# A minibinder against a Hydrocarboniphaga thioesterase domain-containing protein

A phenylalanine on a helix near the target's C-terminus is the landmark of this site, which also takes in a proline-rich loop and several charged side chains. The target is a thioesterase domain-containing protein from Hydrocarboniphaga, and the binder is an 87-residue helical miniprotein. All structures and effects described here come from computational prediction and assessment of the interface, not from measurement.

Target sequence: MSTERPDIPEGFSLLEPTFNRSYVGRIGPFWVRRENGYPVLGVRADEHHCNPFKELHGGFIAGFADFAAAYTLIAGPEPTPTVVTLQLSTQMIASARLGDWVEARGRIRRKGRSIAFVDVEFTSAGKLIAASDAVFRVLSEAGVSERFRRRGEAPSPPA

Starting binder: SERRRRIRRIYEALKAARTAEEVRRIVRENLEYFRRLAEREENPHVAAHIRYLVRIMEWVLEDEDADDEDAQLYKFYMLVALEYLLS

The predicted pose of the binder on its target:
């Protein structure tokens, strides 16, 4: 339990890793603050985020992009129930390295009843290092309820 | 404010909750408070978060078979809404 807090910029709070055994829990920890009502997610690049050359792994950036885009919808000023990723595209623009602080900022391009489009920009030390586009299916209330209840069961076809 | 202090206490209690029973207890103690809060809230963004929180809390109580891992997922979504209210 004796863990040192990494050097984290002022205003960020630890985003509780409530899914220790799931993907988001395993690629964290993440930190969060707010900017004009929208979440800003951050990560201090650690060894498990990096490739053997101590640069952020492209796969980590893609996973972070998926989470950050969904989180922008879930935690934004007009919250959306949980969503399902339909498409994710990520451009790796510049390197970030072990020890760098990386921030993700989502922008909702369009949110309909069934489909949402979110862009994410990644910055470190003020430089753009990656950009992503995401498309989500927005679940109905019934679909959200079913998703929460059926964890651990044999998979069923989506409705 | 008294509202903010109560919401922070609930937020901290949920962060500390490790089991499904702990999460359900916190929900039972506070669901009606948030239902009334949702009815009174005039800011549509704040109201949307409170309504979302209420729906998750209702699902927590409806899911009698949830194990501790299931409860952590419910907890995550509740903390998202509470964090917004505290921001």
């Amino acid at each position: 339990m004796s863990t040192e807090r990494p050097d984290i910029p002022e205003g960020f709070s630890l985003l509780e890793p409530t899914f220790n055994r799931s993907y988001v829990g395993r690629i964290g920890p993440f930190w969060v603050r707010r900017e004009n009502g929208y979440p800003v997610l951050g990560v201090r690049a650690d060894e498990h985020h990096c490739n053997p050359f101590k640069e952020l792994h492209g796969g980590f950036i893609a996973g972070f992009a998926d989470f950050a885009a969904a989180y922008t919808l879930i935690a934004g000023p007009e919250p959306t129930p949980t969503v399902v990723t339909l498409q994710l595209s990520t451009q790796m623009i510049a390197s970030a390295r072990l020890g760098d602080w990386v921030e993700a900022r989502g922008r909702i391009r369009r949110k309909g009843r069934s489909i949402a489009f979110v862009d994410v920009e990644f910055t470190s030390a003020g430089k753009l290092i990656a950009a992503s586009d995401a498309v989500f299916r927005v679940l109905s209330e019934a679909g959200v309820s079913e998703r929460f209840r059926r964890r651990g069961e044999a998979p069923s076809p989506p409705a | 404010s008294e509202r903010r202090r109560r919401i922070r206490r609930i937020y901290e209690a949920l962060k500390a909750a490790r089991t499904a029973e702990e999460v359900r207890r916190i929900v039972r103690e506070n669901l009606e408070y948030f239902r009334r809060l949702a009815e009174r809230e005039e800011n549509p963004h704040v109201a949307a978060h409170i309504r979302y929180l209420v729906r998750i809390m209702e699902w927590v109580l409806e899911d009698e078979d949830a194990d501790d891992e299931d409860a952590q997922l419910y907890k995550f979504y509740m903390l998202v809404a509470l964090e917004y209210l505290l921001s």

Binder helix 3 runs past the target's P77–P81 loop and the helix bearing F148, while helix 4 meets target T18, F19, R34 and Y71–A75. Substitutions are always in the binder, and each round is compared with the parent, the best design so far.

## Helix 3 and the flanking charges

Round 1 combines Y52T, E83I and S87E and ranks far lower. In the parent, Y52 rests on target P81, E83 forms a salt bridge with target R34, and S87 grazes that arginine. The variant has no reliable placement, so lost packing and lost charge pairing are only possible causes.

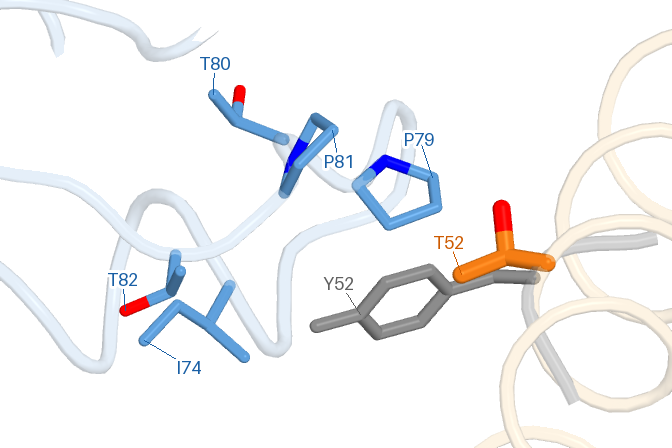
Y52T, overlaid on the parent's pose near target P79–T82, with the old side chain gray, the new one orange and target residues blue. Throughout, dashed lines are the polar contacts of just the one model drawn; some don't hold up in repeat predictions, and the text doesn't count them.

With R55H and E62D, round 2 comes out far behind in the prediction, and its binding mode is uncertain. The parent's R55 and E62 form salt bridges with target E141 and R149. Histidine is shorter and mostly neutral, and aspartate has less reach than glutamate, so either pairing could suffer.

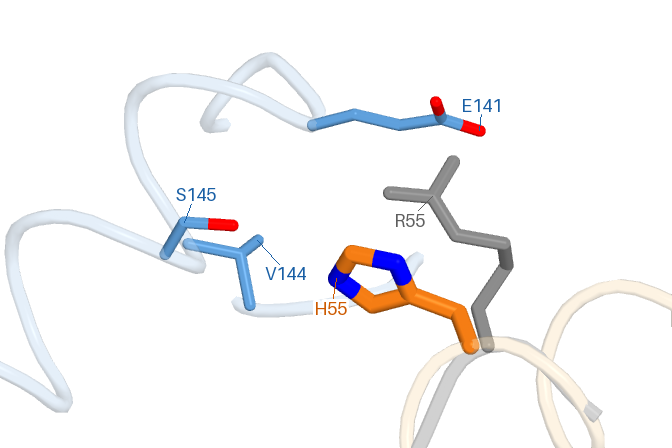
R55H beside target E141, V144 and S145.

Round 3, Y52I with I56L, is expected to be a much stronger binder and becomes the parent. I52 covers target P79 as well as P81, and L56 stays against target F148. Binder W59 gains contact with target E141, and binder D63 pairs with target R151, which binder L73 no longer touches. A compact aliphatic group plausibly suits the proline rings, though the two substitutions are not separated.

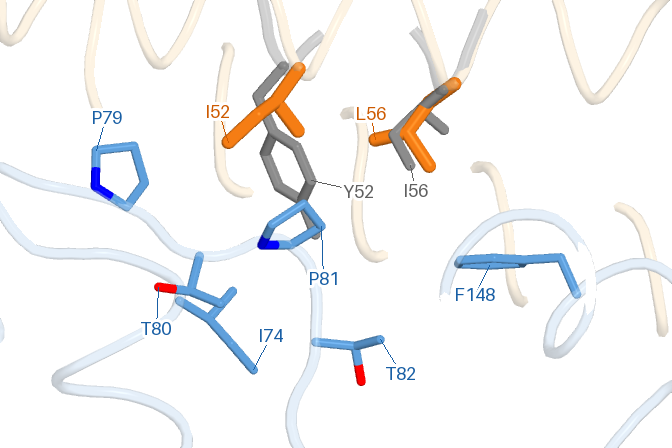
Y52I and I56L with target P79, P81 and F148.

## The face of helix 4

L79R and V80I rank far lower in round 4, with no dependable pose. The parent's L79 lies against target E16, and V80 sits among target Y71, I74 and A75. Arginine might have paired with E16, but the larger isoleucine may crowd a snug site.

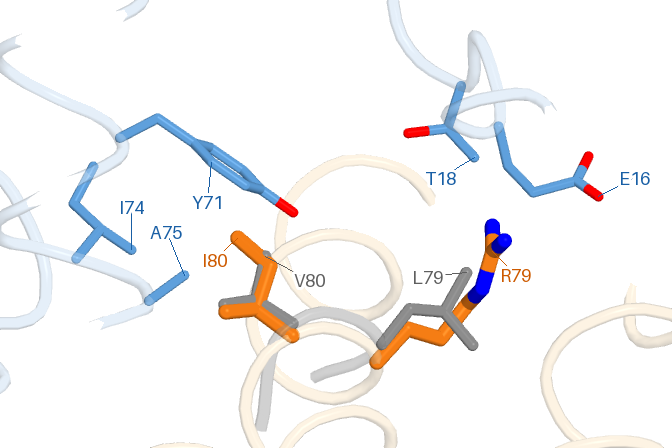
V80I and L79R near target E16, Y71, I74 and A75.

Predicted affinity is also much lower in round 5, for L73N with V80P, and the complex is poorly defined. L73 ordinarily packs against target F19 and F148, which are poor partners for a polar amide. Proline at 80 removes a backbone hydrogen-bond donor and may distort the helix.

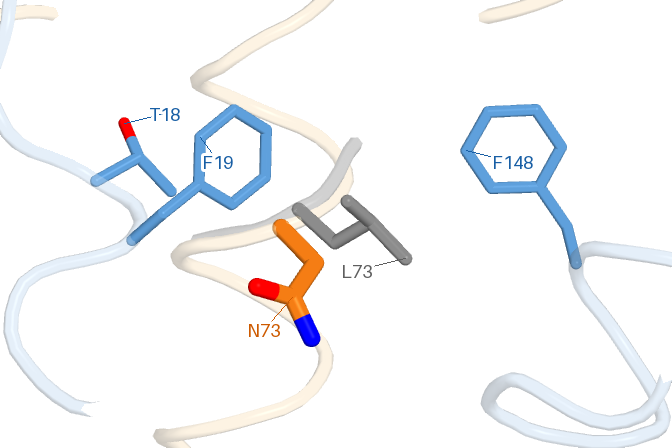
L73N superimposed on the parent's pose, with target T18, F19 and F148.

Round 6 pairs Q72N with Y84M and falls far behind, again without a trustworthy placement. The parent's Q72 only brushes target T18, whereas Y84 lies against target R34 and P77. Flat rings stack well on arginine and proline, so losing the tyrosine is the likelier cause.

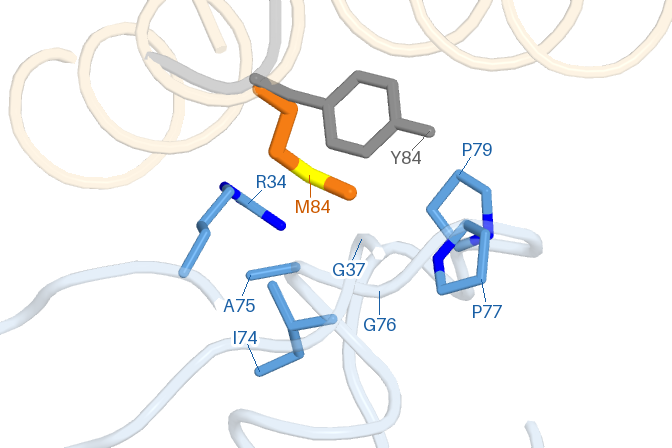
Y84M overlaid on the parent's pose, near target R34 and P77.

In round 7, Q72E and Y74R together are expected to hurt. E72 makes only glancing contact with target P17–F19. R74 packs on target F148, as the tyrosine did, and adds a hydrogen bond to its backbone, while binder W59 loses target E141. These changes do not clearly explain the decline.

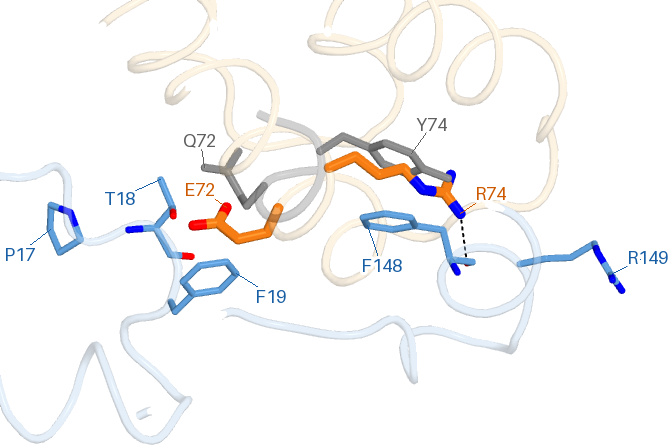
Y74R and Q72E with target P17–F19, F148 and R149.

## Helix 3 and the loop that follows it

Round 8 introduces K15N, H45N and D63N and ranks lower. N45 keeps the histidine's contact with target P77, but N15 scarcely reaches target E16, which the lysine lay against. Neutral N63 gives up the salt bridge to target R151, and binder W59 loses target E141. Removing charges that complement the target may be the cost.

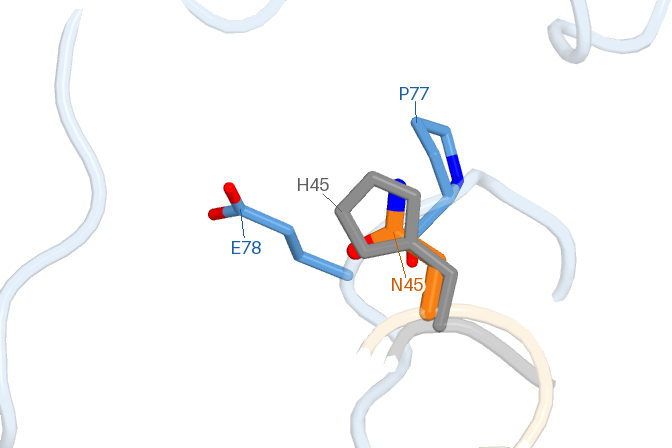
H45N beside target P77 and E78.

H49R, I52P and A81V, in round 9, are predicted to give a far weaker binder, whose position is unresolved. The parent's H49 nestles against target A75 and P79 and hydrogen-bonds to the backbone of G76, while A81 has no lasting contact. Arginine may not reproduce that close fit, and proline at 52 could disrupt the helix facing target P79 and P81.

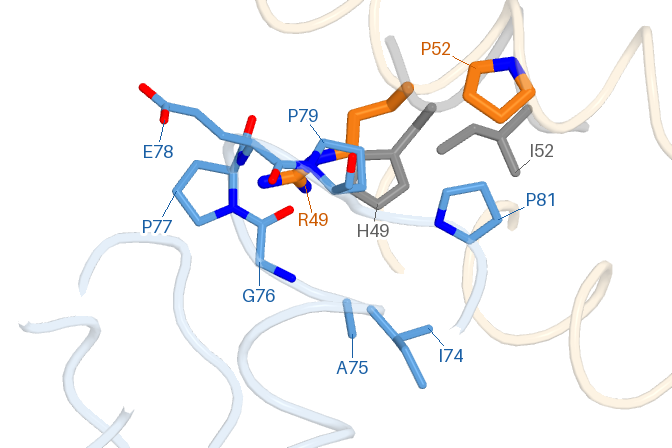
H49R and I52P placed on the parent's pose along target I74–P81.

Round 10, I52Q with D63N, comes out behind in the prediction. Q52 still touches target P79 and P81, but offers them a polar group. As in round 8, the salt bridge to target R151 and the contact of binder W59 with target E141 disappear, so D63N could account for part of both results.

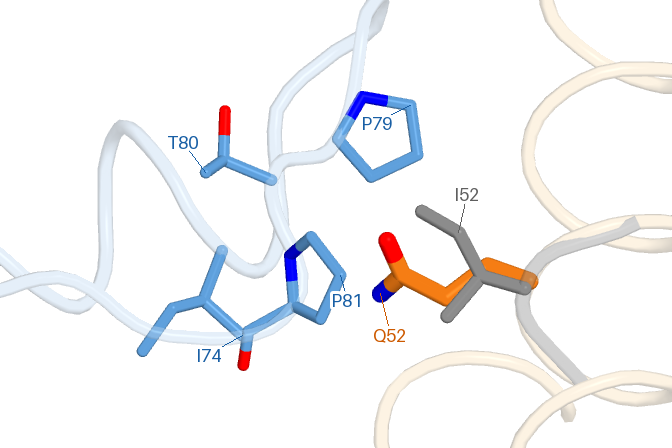
I52Q against target P79, T80 and P81.

The round 11 variant, H49F with I52F, ranks far lower and cannot be placed reliably. Phenylalanine cannot make the hydrogen bond from H49 to target G76, and the added bulk may crowd target P79 and P81, where the isoleucine fits.

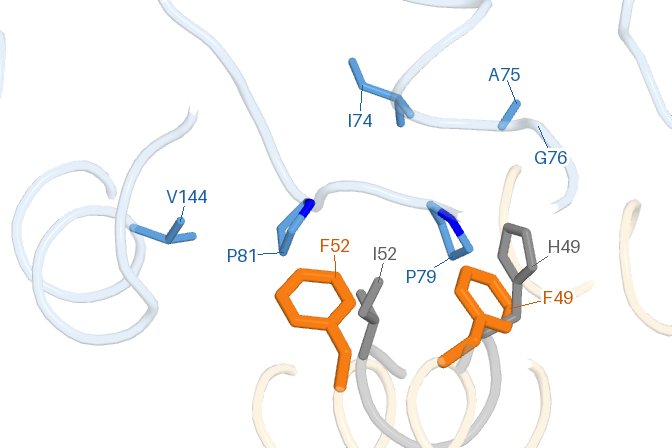
H49F and I52F overlaid on the parent's pose, near target G76, P79 and P81.

## Around target F148

Predicted affinity is higher in round 12, with D63F, Y74R and E83D, and all three are carried forward. F63 trades the salt bridge to target R151 for packing on target F148 and R149, while binder L73 loses contact with F148. R74 again bonds to the F148 backbone, and D83 preserves the salt bridge to target R34. Because Y74R also appears in the lower-ranked round 7, the new aromatic packing is an attractive explanation, though it is not isolated.

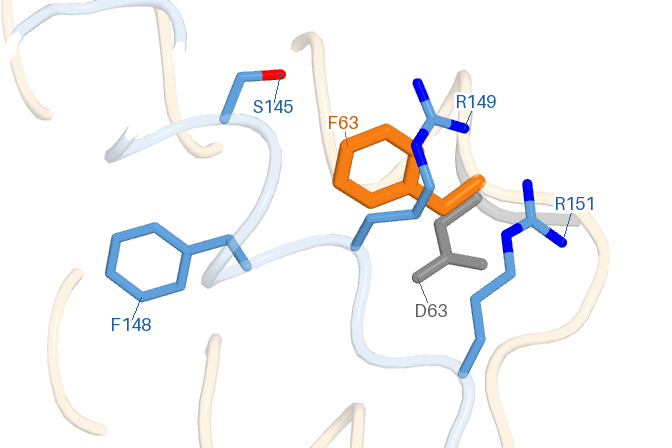
D63F with target S145, F148, R149 and R151.

Round 13 makes I52F, W59F and F76L, which together are expected to hurt greatly and leave the pose in doubt. The parent's W59 spans target E141, V144, S145 and F148, and F76 meets target F19 and Y71. Smaller side chains probably cover these surfaces less fully, and F52 may again fit the prolines poorly.

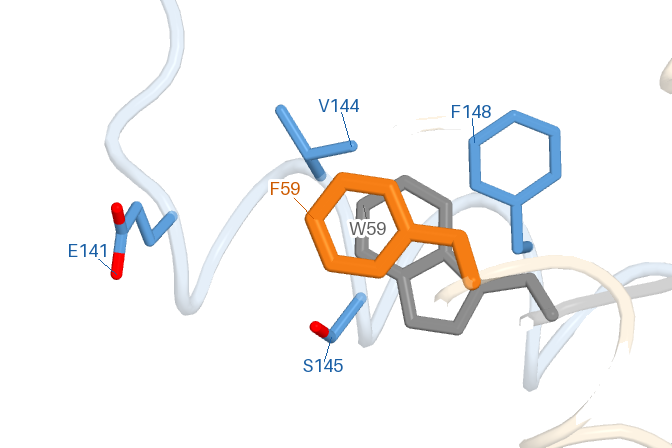
W59F facing target E141, V144, S145 and F148.

E64P and E69D rank lower in round 14. P64 grazes target G152, where the glutamate had no stable contact, and D69 brushes target R151 in addition to R21. Binder Y77 loses its packing on target I74, which hints at an indirect shift that the local contacts do not explain.

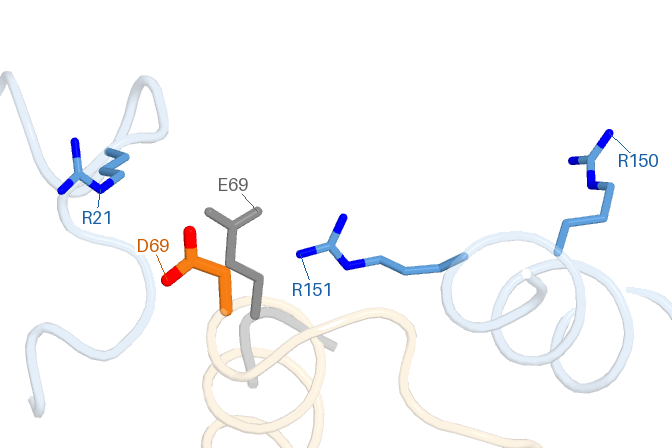
E69D near target R21, R150 and R151.

## Around target I74 and R34

In round 15, R28E with V80P comes out far behind in the prediction. Position 28 has no persistent target contact before or after. P80 retains target Y71 and A75 but loses I74, although binder F76 gains target L15 and F67. Together with round 5, this suggests that proline suits this helical position poorly.

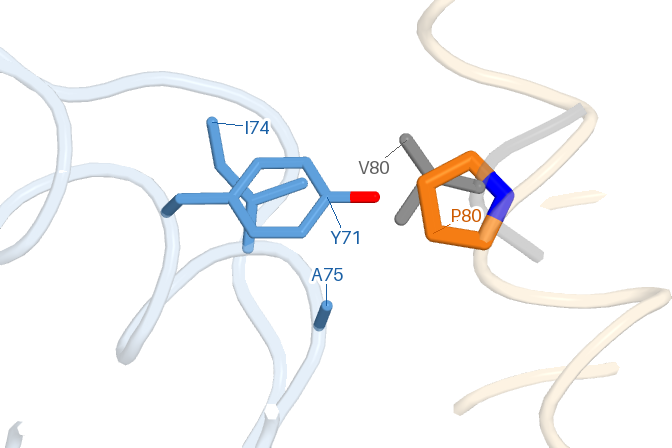
V80P with target Y71, I74 and A75.

Round 16, A81R with L85I, is expected to be a stronger binder and replaces the parent. Where alanine made no steady contact, R81 packs against target I74 and hydrogen-bonds to its backbone. Position 85 stays clear of the target with either residue, so the arginine's reach is the more likely source of the gain.

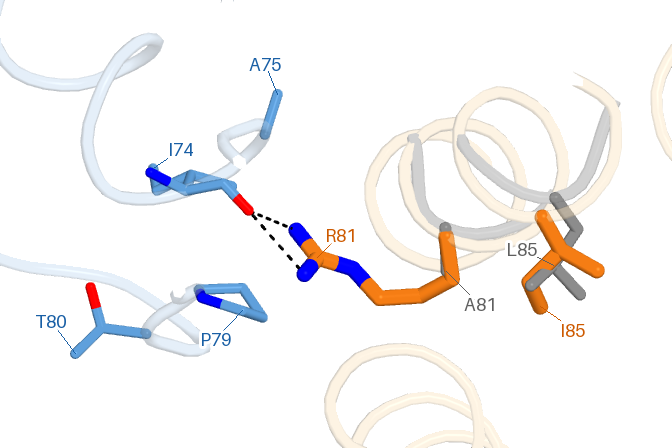
A81R and L85I near target I74, A75, P79 and T80.

Predicted affinity is far lower for H49R with F63D in round 17, and no reliable arrangement emerges. The substitutions remove both the histidine bonded to target G76 and the ring lying on target F148 and R149. Aspartate at 63 was tolerated in earlier parents, which points toward H49R without proving it responsible.

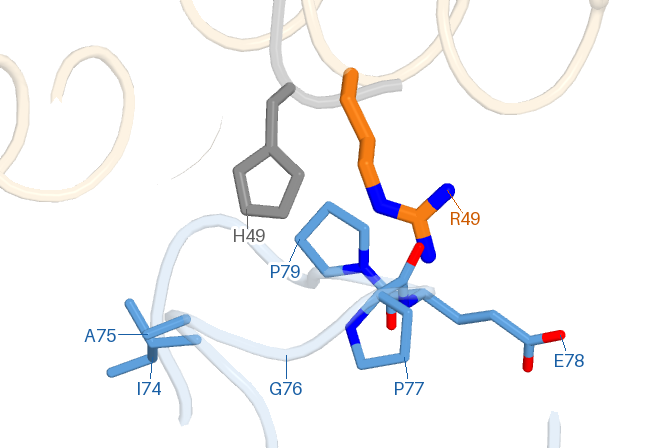
H49R superimposed on the parent's pose beside target I74–P79.

Round 18, E69T with D83Y, ranks far lower. T69 newly skims target R21. Y83 packs on target V32 and R34 and bonds to the V32 backbone, but gives up the salt bridge to R34. Binder S87 gains contact with R34, while binder K15 loses its salt bridge to target E16 and binder Y77 loses target I74. The new contacts apparently do not offset these losses.

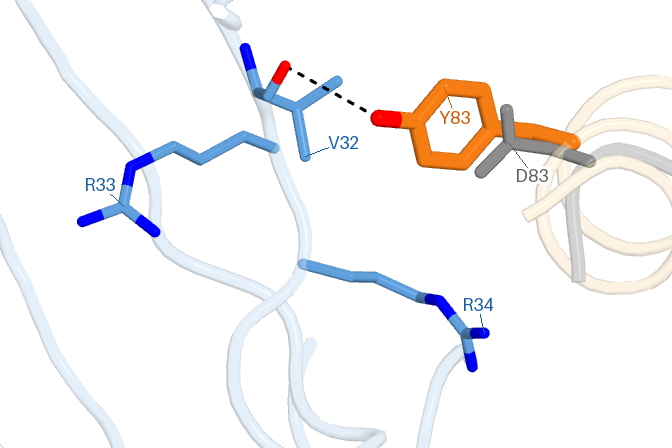
D83Y with target V32, R33 and R34.

## What the target favors

The best design comes from round 16 and ranks far higher than the start, with a confidently predicted interface. It carries Y52I, I56L, D63F, Y74R, A81R, E83D and L85I.

Final binder: SERRRRIRRIYEALKAARTAEEVRRIVRENLEYFRRLAEREENPHVAAHIRILVRLMEWVLEFEDADDEDAQLRKFYMLVRLDYILS

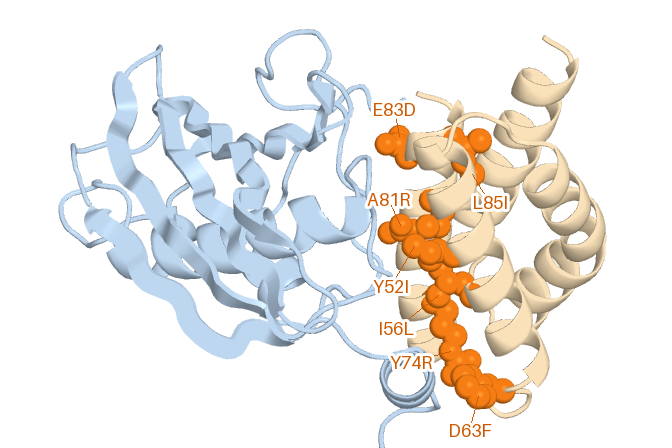
The final complex, with the target pale blue, the binder pale orange and side chains that differ from the start as orange spheres.

The predictions favor enclosing target F148 with nonpolar and aromatic side chains, here binder L56, W59, F63 and Y77. Along the proline-rich loop, they favor histidine at binder position 49, a compact aliphatic residue at 52 and tyrosine at 84. Binder L73 and F76 cover target F19, and a small valine at 80 fits against target Y71, I74 and A75.

At the margins, the favored design pairs binder K15 with target E16, binder R55 with target E141 and an acid at binder position 83 with target R34. Its arginines at 74 and 81 reach the backbone of target F148 and I74, respectively.

The predictions argue against proline at binder positions 52 and 80, polar residues or phenylalanine at 52, replacing H49, shrinking the interface aromatics and removing the acid at 83. Every round changes several residues at once, so these position-by-position preferences remain inferences.